# A nanobody against S-adenosylmethionine decarboxylase proenzyme

The target, S-adenosylmethionine decarboxylase proenzyme from Alphaproteobacteria: MVRNGVHCAGVHLIVDVYDGDRLDDIEHIESTLRACVEAAGATLLHIHLHRFQPTGVSGVAVLAESHISIHTWPEARYAALDVFMCGNAEPDACIPILRKAFSARRIAVSELLRGQGT

The starting nanobody: QVQLVESGGALVQPGGSLRLSCAASGFTGESIAMRWYRQAPGKEREWVAGINIDNGRTSYEDSVEGRFTISRDDARNTVYLQMNSLKPEDTAVYYCTKLVLDPRVMPVPKYWGQGTQVTVSS

Predicted starting complex, target first:
């Protein structure tokens, strides 16, 4: 794939959600990840979410194009996500979905191009 | 009523250029992305190019990278596909799509136009 003129194997978005809501709602989190996969044009193979006690959710959506992962800290109103996609998927489409789904006041995104030159 | 209208498809010789347009109207809510797809006879519809509305980033399928350029005109709510160095294998019906943010975070609805025919033939 090519990102801003650079040949790479995939794009890895490191996403930090700050001041987010519904970060302990496992069904909402699953629906959000499924919406991200659809919006990015990726193919979902498996999805698994684990609920922690007393709070928090960790999960991975396994894609034909790599994965999306999430881990939430509801007490801190924070979630950490990896959006890693290759092929014809468009991971940037996930960002407005995550912002809306968690009502985030701020989202920080760091981008890594994986496998440059391959 | 939401509407996407593609235009600009034509018959062109190999090596030629075309500019496709996609005008969007009637949409409410926040736009996520606009994309071009194409479908050649007897084949499945395939993604060609996309532009993310939030940050303006563009992306391209490998076979068109360097030859096609997606762009937008926000004032006209229109997206364009500039197609250069056209090849016979670019022959297809070209469709634009628009992804819109649903307030309830459901499967993201994807809207399609009617398509515009591009034929690259000597």
């Amino acid at each position: 794939m090519v990102r801003n003129g650079v040949h790479c194997a995939g794009v890895h978005l490191i996403v930090d959600v700050y001041d987010g809501d519904r970060l302990d709602d496992i069904e909402h989190i699953e629906s959000t990840l499924r919406a991200c996969v659809e919006a990015a044009g990726a193919t979902l193979l498996h999805i698994h979410l684990h609920r922690f006690q007393p709070t928090g959710v960790s999960g991975v959506a396994v894609l034909a194009e790599s994965h999306i992962s999430i881990h939430t800290w509801p007490e801190a109103r924070y979630a950490a996500l990896d959006v890693f996609m290759c092929g014809n998927a468009e991971p940037d489409a996930c960002i407005p979905i995550l912002r809306k789904a968690f009502s985030a006041r701020r989202i920080a995104v760091s981008e890594l191009l994986r496998g440059q030159g391959t | 009523q939401v509407q996407l209208v593609e235009s600009g498809g034509a018959l062109v010789q190999p090596g030629g250029s075309l500019r496709l347009s996609c005008a969007a109207s009637g949409f409410t809510g926040e736009s996520i992305a606009m994309r071009w797809y194409r479908q050649a006879p007897g084949k499945e519809r395939e993604w060609v190019a996309g532009i993310n509305i939030d940050n303006g980033r563009t992306s391209y399928e490998d076979s068109v990278e360097g030859r096609f350029t997606i762009s937008r005109d926000d004032a006209r709510n229109t997206v364009y596909l500039q197609m250069n160095s056209l090849k016979p294998e670019d022959t297809a019906v070209y469709y634009c799509t628009k992804l819109v943010l649903d307030p309830r975070v459901m499967p993201v609805p994807k809207y399609w136009g009617q398509g515009t025919q591009v034929t690259v033939s000597s």

The site combined a helical surface, around target Ala35, Ala39, Pro96 and Ile97, with a charged region containing target Glu90, Asp92, Arg99 and Glu111. All structures and outcomes here came from prediction, and none was measured.

Numbering runs sequentially along each chain rather than by an antibody scheme, and residues belong to the nanobody unless marked as the target's. Each mutant was made from, and compared with, the baseline, meaning the best design up to that point.

## CDR2 near target Asp92, CDR3 near the helices

Arg57Lys/Leu101Phe ranked far worse than the starting design. Arg57 had formed salt bridges with target Asp92 and Glu111, despite lying against the positive target Arg3, and Leu101 had rested on target Lys100. The mutant had no reliable pose, so its contacts could not explain the drop.

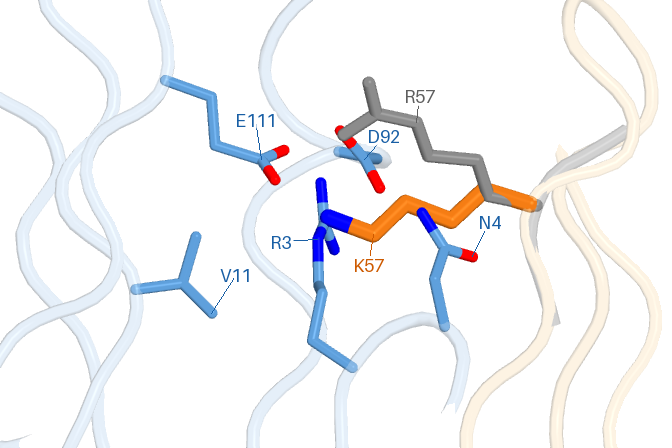
Arg57Lys laid onto the baseline pose near target Arg3, Asp92 and Glu111, with the old side chain gray, the new one orange and target residues blue. The close-ups each come from a single predicted structure, whose polar contacts are dashed; the text counts only contacts that most of the models share.

Glu30Asp/Asn52Leu was computed to be unfavorable. Glu30 had only grazed target Pro96 and Arg99, while Asn52 had sat against target Asp92. The mutant's placement was uncertain, and neither mutation could be singled out.

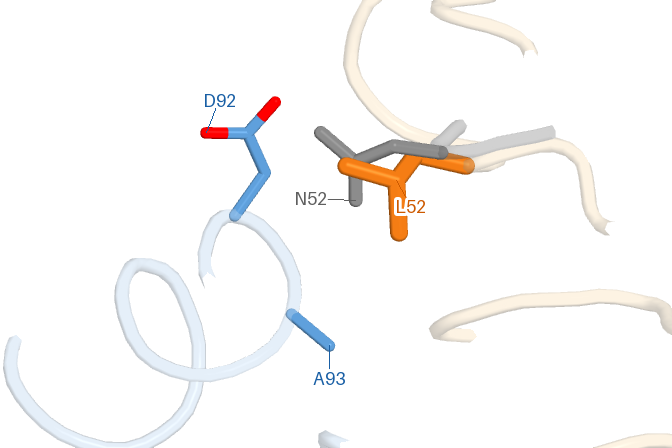
Asn52Leu beside target Asp92 and Ala93.

Asn55His/Leu99Trp/Pro103Trp/Val108Ile ranked much worse. Leu99 had contacted target Ala39 and Val108 target Ile97, with little contact from the other two positions. Two tryptophans may have been too bulky for CDR3, but no dependable pose was available to check this.

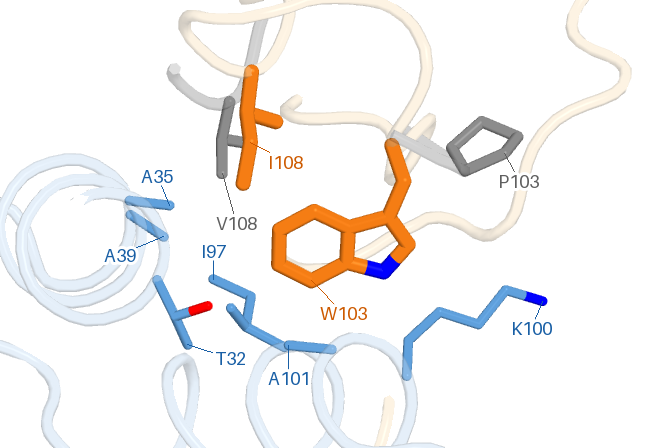
Val108Ile and Pro103Trp with target Ala35, Ala39, Ile97 and Lys100.

Asn52Leu/Arg57Lys/Leu101Phe/Met106Ile ranked better and became the baseline. Leu52 reached target Ala93 as well as Asp92. Lys57 kept both salt bridges and no longer pressed on target Arg3, though the charges stayed close. Phe101 spread across target Ala35, Ile97, Lys100 and Ala101, while Ile106 only brushed the surface.

Broader nonpolar contact plausibly helped. Yet three of these mutations had already appeared in unfavorable mutants, which suggests that their value depended on the combination.

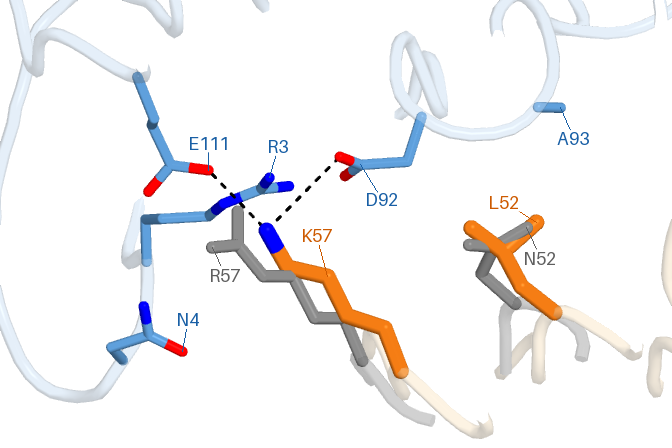
Arg57Lys and Asn52Leu with target Arg3, Asp92, Ala93 and Glu111.

## CDR1 and the neighboring loops

Glu30Asp/Pro107Lys was computed to be strongly favorable, and both mutations were carried forward. Residue 30 lay against target Lys100 before and after, and residue 107 made no lasting contact in either form. The differences were elsewhere: Ile106 gained target His28 and Thr32, and Val108 gained target Ala39, while Ile32 lost target Ala93 and Phe101 lost target Ala35. Removing a rigid proline may have let CDR3 settle along the helix, although that mutation was not tested alone.

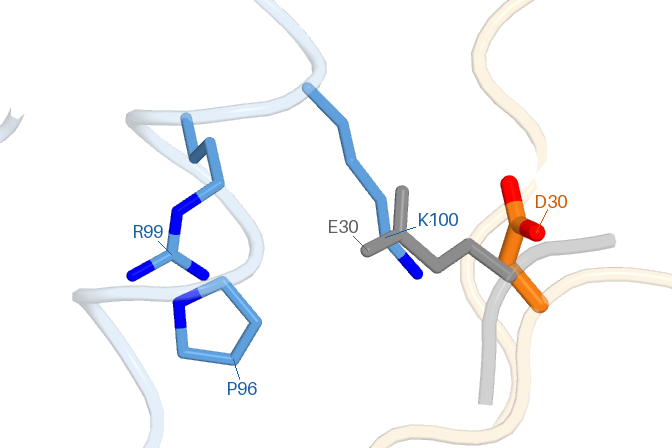
Glu30Asp near target Pro96, Arg99 and Lys100.

Leu52Gly/Ile53Ala/Ile106Gly/Lys107Glu ranked far below this baseline and could not be placed with confidence. The glycines removed the side chains that had covered target Asp92 and Ala93 (Leu52) and target His28, Ser31 and Thr32 (Ile106). Lost packing and looser loops were both plausible costs.

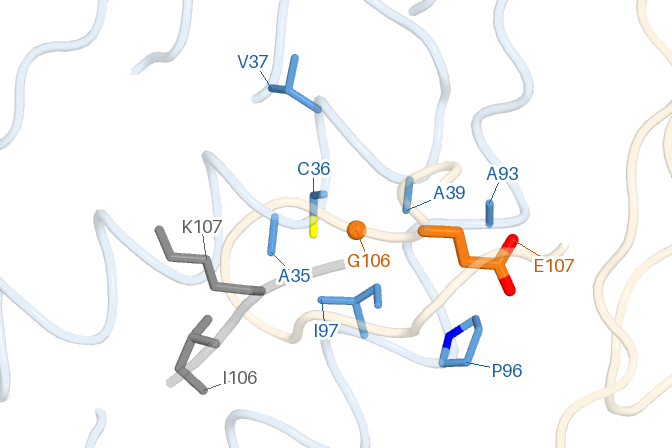
Ile106Gly and Lys107Glu laid onto the baseline pose, with target Ala35, Ala39, Pro96 and Ile97.

Met34Asp/Lys57Arg/Val100Thr/Phe101Leu was computed to be highly unfavorable. Arg57 kept the salt bridges but again pressed on target Arg3, and Leu101 held target Lys100 while losing target Ile97. Positions 34 and 100 made no stable target contact, though a charge at the normally buried position 34 could have strained the nanobody's fold.

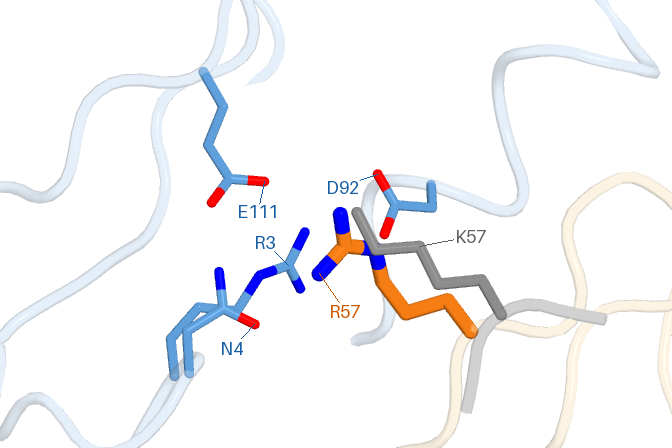
Lys57Arg among target Arg3, Asp92 and Glu111.

With Ile32Asn/Arg35Leu, the design ranked far worse. Ile32 had covered target Pro96 and Ile97, while Arg35 had paired with target Glu90 and hydrogen-bonded to the backbone of target Ala39. No trustworthy pose emerged. Both swaps looked mismatched, since asparagine brought a polar group to a nonpolar patch and leucine could make neither of arginine's bonds.

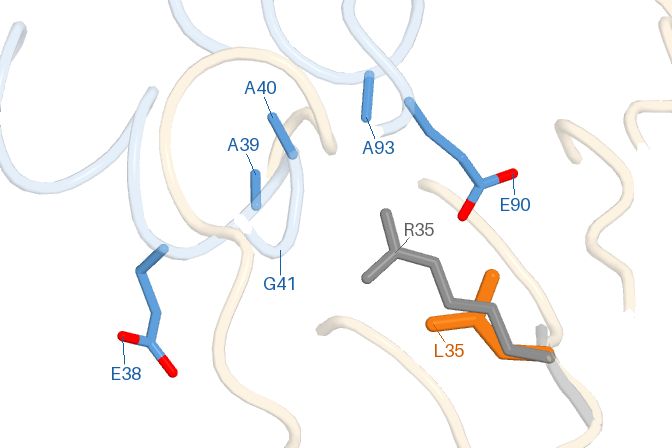
Arg35Leu laid onto the baseline pose near target Ala39 and Glu90.

Gly29Phe/Pro109Tyr ranked better and was adopted as the baseline. Neither position touched the target consistently before or after, although Ile106 gained contact with target Ala101. An effect on loop shape was possible, but the contacts did not establish a cause.

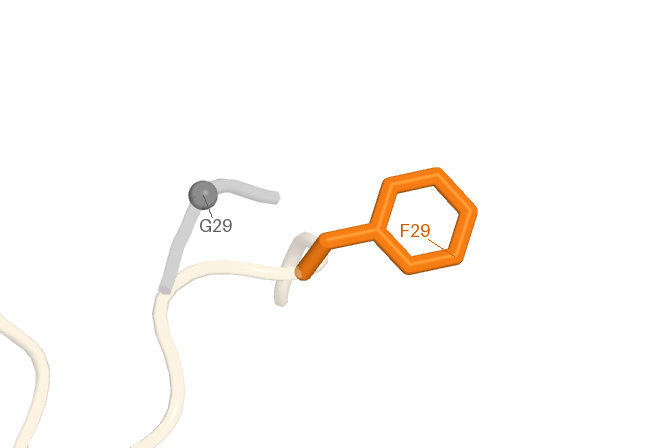
Gly29Phe, with the old nanobody laid onto the new pose and no target residue close enough to draw.

## Around target Glu90 and Arg99

Gly50Met/Leu99Phe was computed to be very unfavorable. Phe99 retained leucine's contact with target Ala39. Met50 pressed against target Glu90, which glycine had hardly touched, and that glutamate lost its salt bridge to Arg35 and its hydrogen bond to Trp47. The added bulk probably disrupted this polar network, and a new salt bridge from Lys110 to target Glu38 did not compensate.

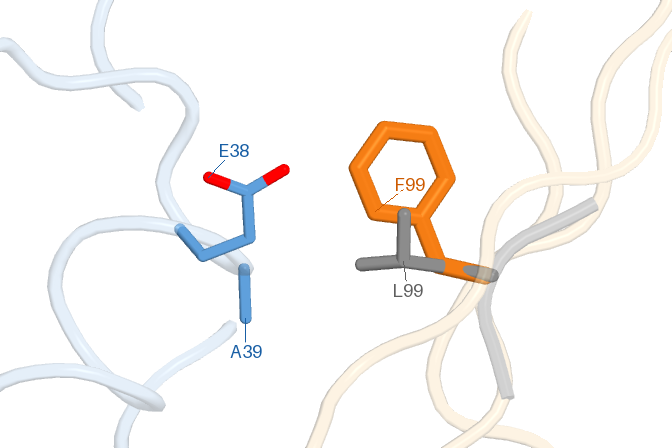
Leu99Phe beside target Glu38 and Ala39.

Leu52Ile/Asp54Asn ranked about level with the baseline and was not kept. Ile52 covered the same target residues as leucine. Asn54 gave up the salt bridge to target Arg99 and lay against target Pro96, while Ser59 lost its hydrogen bond to target Glu90 but stayed in contact. Both bonds thus appeared dispensable in this setting, perhaps offset by new packing.

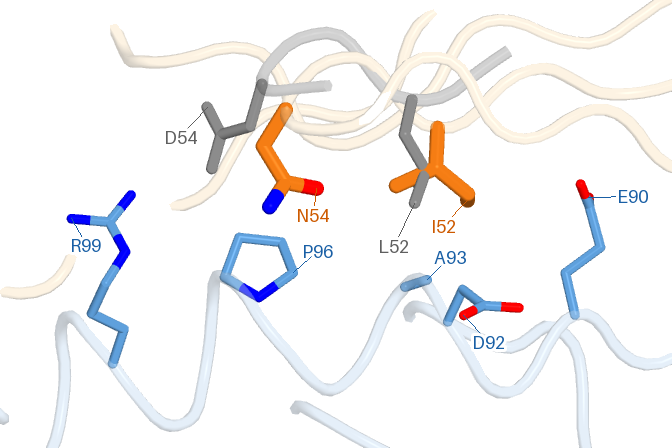
Leu52Ile and Asp54Asn with target Asp92, Ala93, Pro96 and Arg99.

Ser31Asp/Arg35Ser ranked much worse. Ser31 had merely skimmed target Lys100, whereas Arg35 had linked target Ala39 and Glu90. Neither replacement held a contact, the pose shifted, and Trp47 and Ser59 lost interactions with target Asn88 and Glu90, respectively. This pointed to Arg35 as an anchor, though it was never mutated alone.

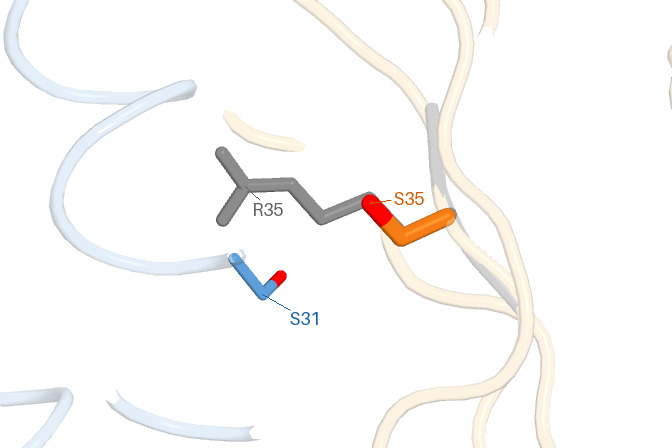
Arg35Ser with target Ser31, the old nanobody laid onto the new pose.

## The CDR2 and CDR3 flanks

Leu52Asn/Val108Glu was computed to be strongly unfavorable. Leu52 had covered target Asp92 and Ala93, and Val108 had rested on target Ala35, Glu38 and Ala39. The new pose was unreliable, but both mutations removed nonpolar surface, and glutamate risked repelling target Glu38.

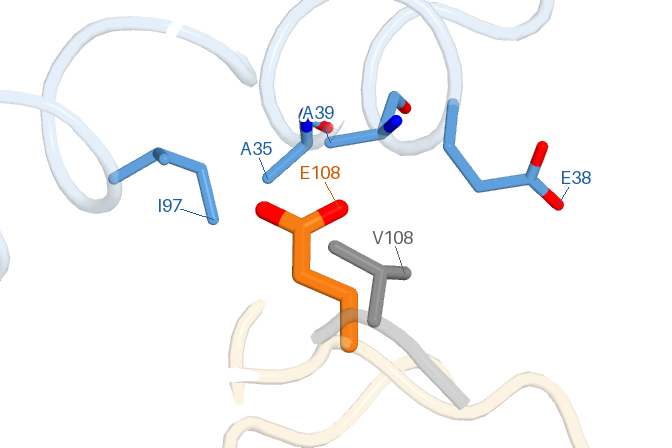
Val108Glu laid onto the baseline pose near target Ala35, Glu38 and Ala39.

Asp30Ile/Gly50Ala/Leu52Tyr/Asp54Lys ranked far worse. Lys54 put a positive charge beside target Arg99, where aspartate had made a salt bridge. Tyr52 gained a hydrogen bond to target Glu90 as Ser59 lost its own, Ile30 leaned on target Lys100, and Ala50 made little contact. Since neutral Asn54 had been tolerated, repulsion was a likelier cost than loss of the bridge alone.

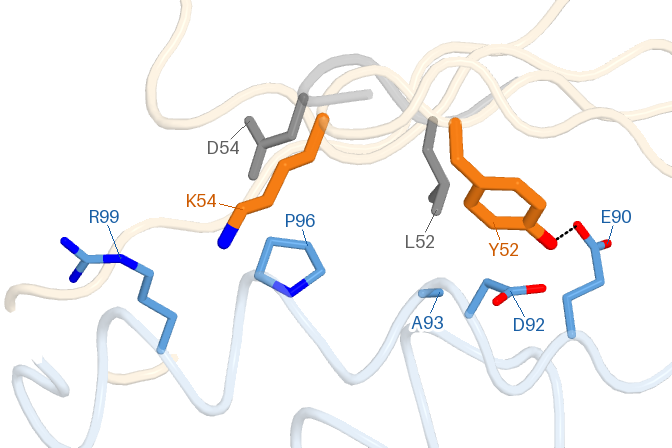
Leu52Tyr and Asp54Lys with target Glu90, Asp92, Ala93 and Arg99.

Asp54Leu/Val108Glu fell far down the ranking. Leu54 lost the bridge to target Arg99 and, unlike asparagine, found no substitute contact. Glu108 sat against the like-charged target Glu38, and Ile32 lost target Ile97. This supported the suspected repulsion at position 108 without isolating it.

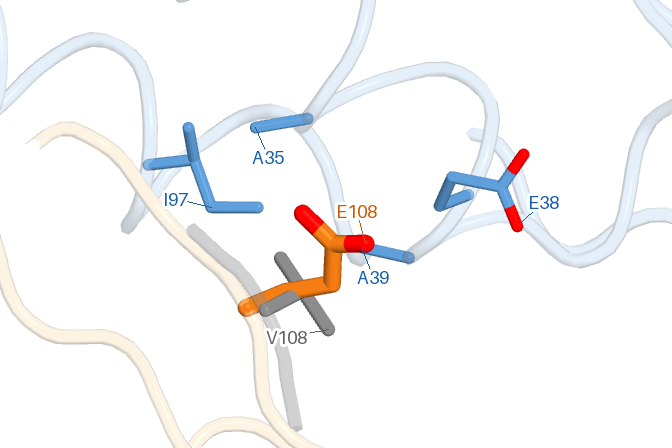
Val108Glu with target Ala35, Glu38, Ala39 and Ile97.

Ile53Ala/Asp54Glu/Leu99Gly/Phe101Leu was computed to be much less favorable, and its pose was left in doubt. It removed the Leu99 side chain from target Ala39, took the Phe101 ring away from target Ile97 and Lys100, and lengthened the acid facing target Arg99. Reduced nonpolar coverage may have contributed.

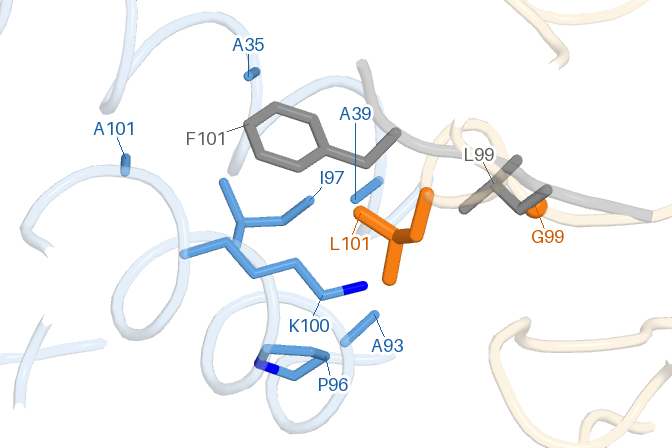
Phe101Leu and Leu99Gly laid onto the baseline pose, with target Ala39, Ile97 and Lys100.

Phe29Tyr/Ser59Lys/Phe101Ile/Val108Leu ranked worse. Tyr29 stayed off the target and Leu108 kept valine's contacts, but Ile101 lost target Ile97. Lys59 hydrogen-bonded to the backbone of target Gly87 and Ala89 instead of to target Glu90, and Trp47 lost its hold on that glutamate. The new bonds apparently did not make up for these losses.

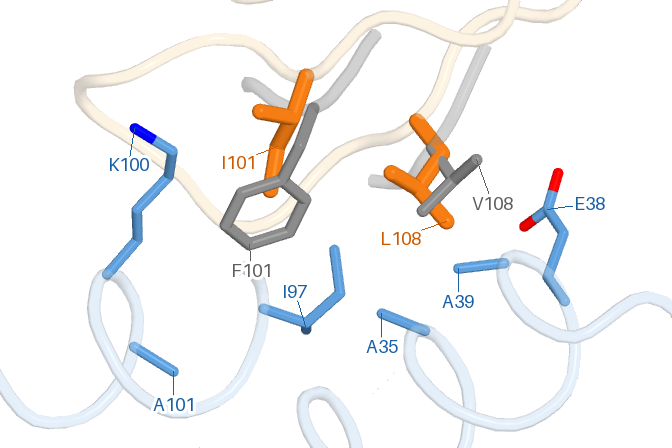
Val108Leu and Phe101Ile with target Ala35, Glu38, Ala39, Ile97 and Lys100.

## The whole interface

The best design carried Gly29Phe/Glu30Asp/Asn52Leu/Arg57Lys/Leu101Phe/Met106Ile/Pro107Lys/Pro109Tyr. It ranked far better than the start, and its interface was predicted with confidence.

Its sequence: QVQLVESGGALVQPGGSLRLSCAASGFTFDSIAMRWYRQAPGKEREWVAGILIDNGKTSYEDSVEGRFTISRDDARNTVYLQMNSLKPEDTAVYYCTKLVFDPRVIKVYKYWGQGTQVTVSS

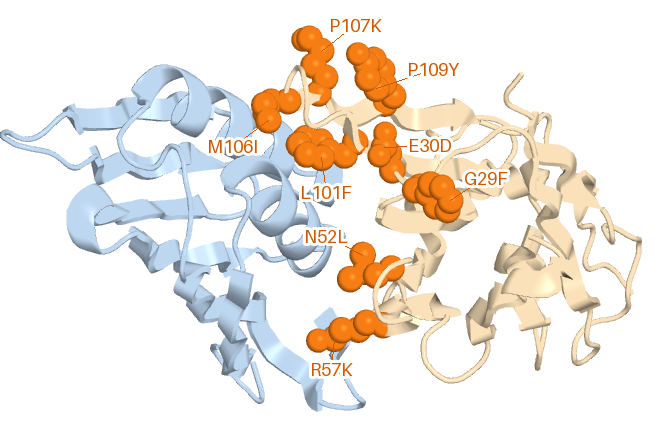
The final complex, with the target pale blue, the nanobody pale orange and side chains that differ from the start as orange spheres.

In the charged region, the predictions favored Arg35 and Trp47 holding target Glu90, supported by Ser59, with glycine leaving room at position 50. They also favored Lys57 bridging target Asp92 and Glu111, leucine or isoleucine at 52, and aspartate or neutral asparagine at 54 near target Arg99.

On the helices they favored nonpolar side chains: Ile32 on target Pro96 and Ile97, Leu99 on target Ala39, an aromatic ring at 101 across target Ile97 and Lys100, and Ile106 and Val108 along the stretch from target His28 to Ala39. Mutants that replaced the prolines at 107 and 109 also ranked better, although neither position contacted the target.

Because mutations always came in groups, the cautions remain inferences. The predictions argued against removing Arg35, crowding target Glu90, cutting nonpolar contact residues back to glycine, and placing a positive charge at 54 or a negative one at 108.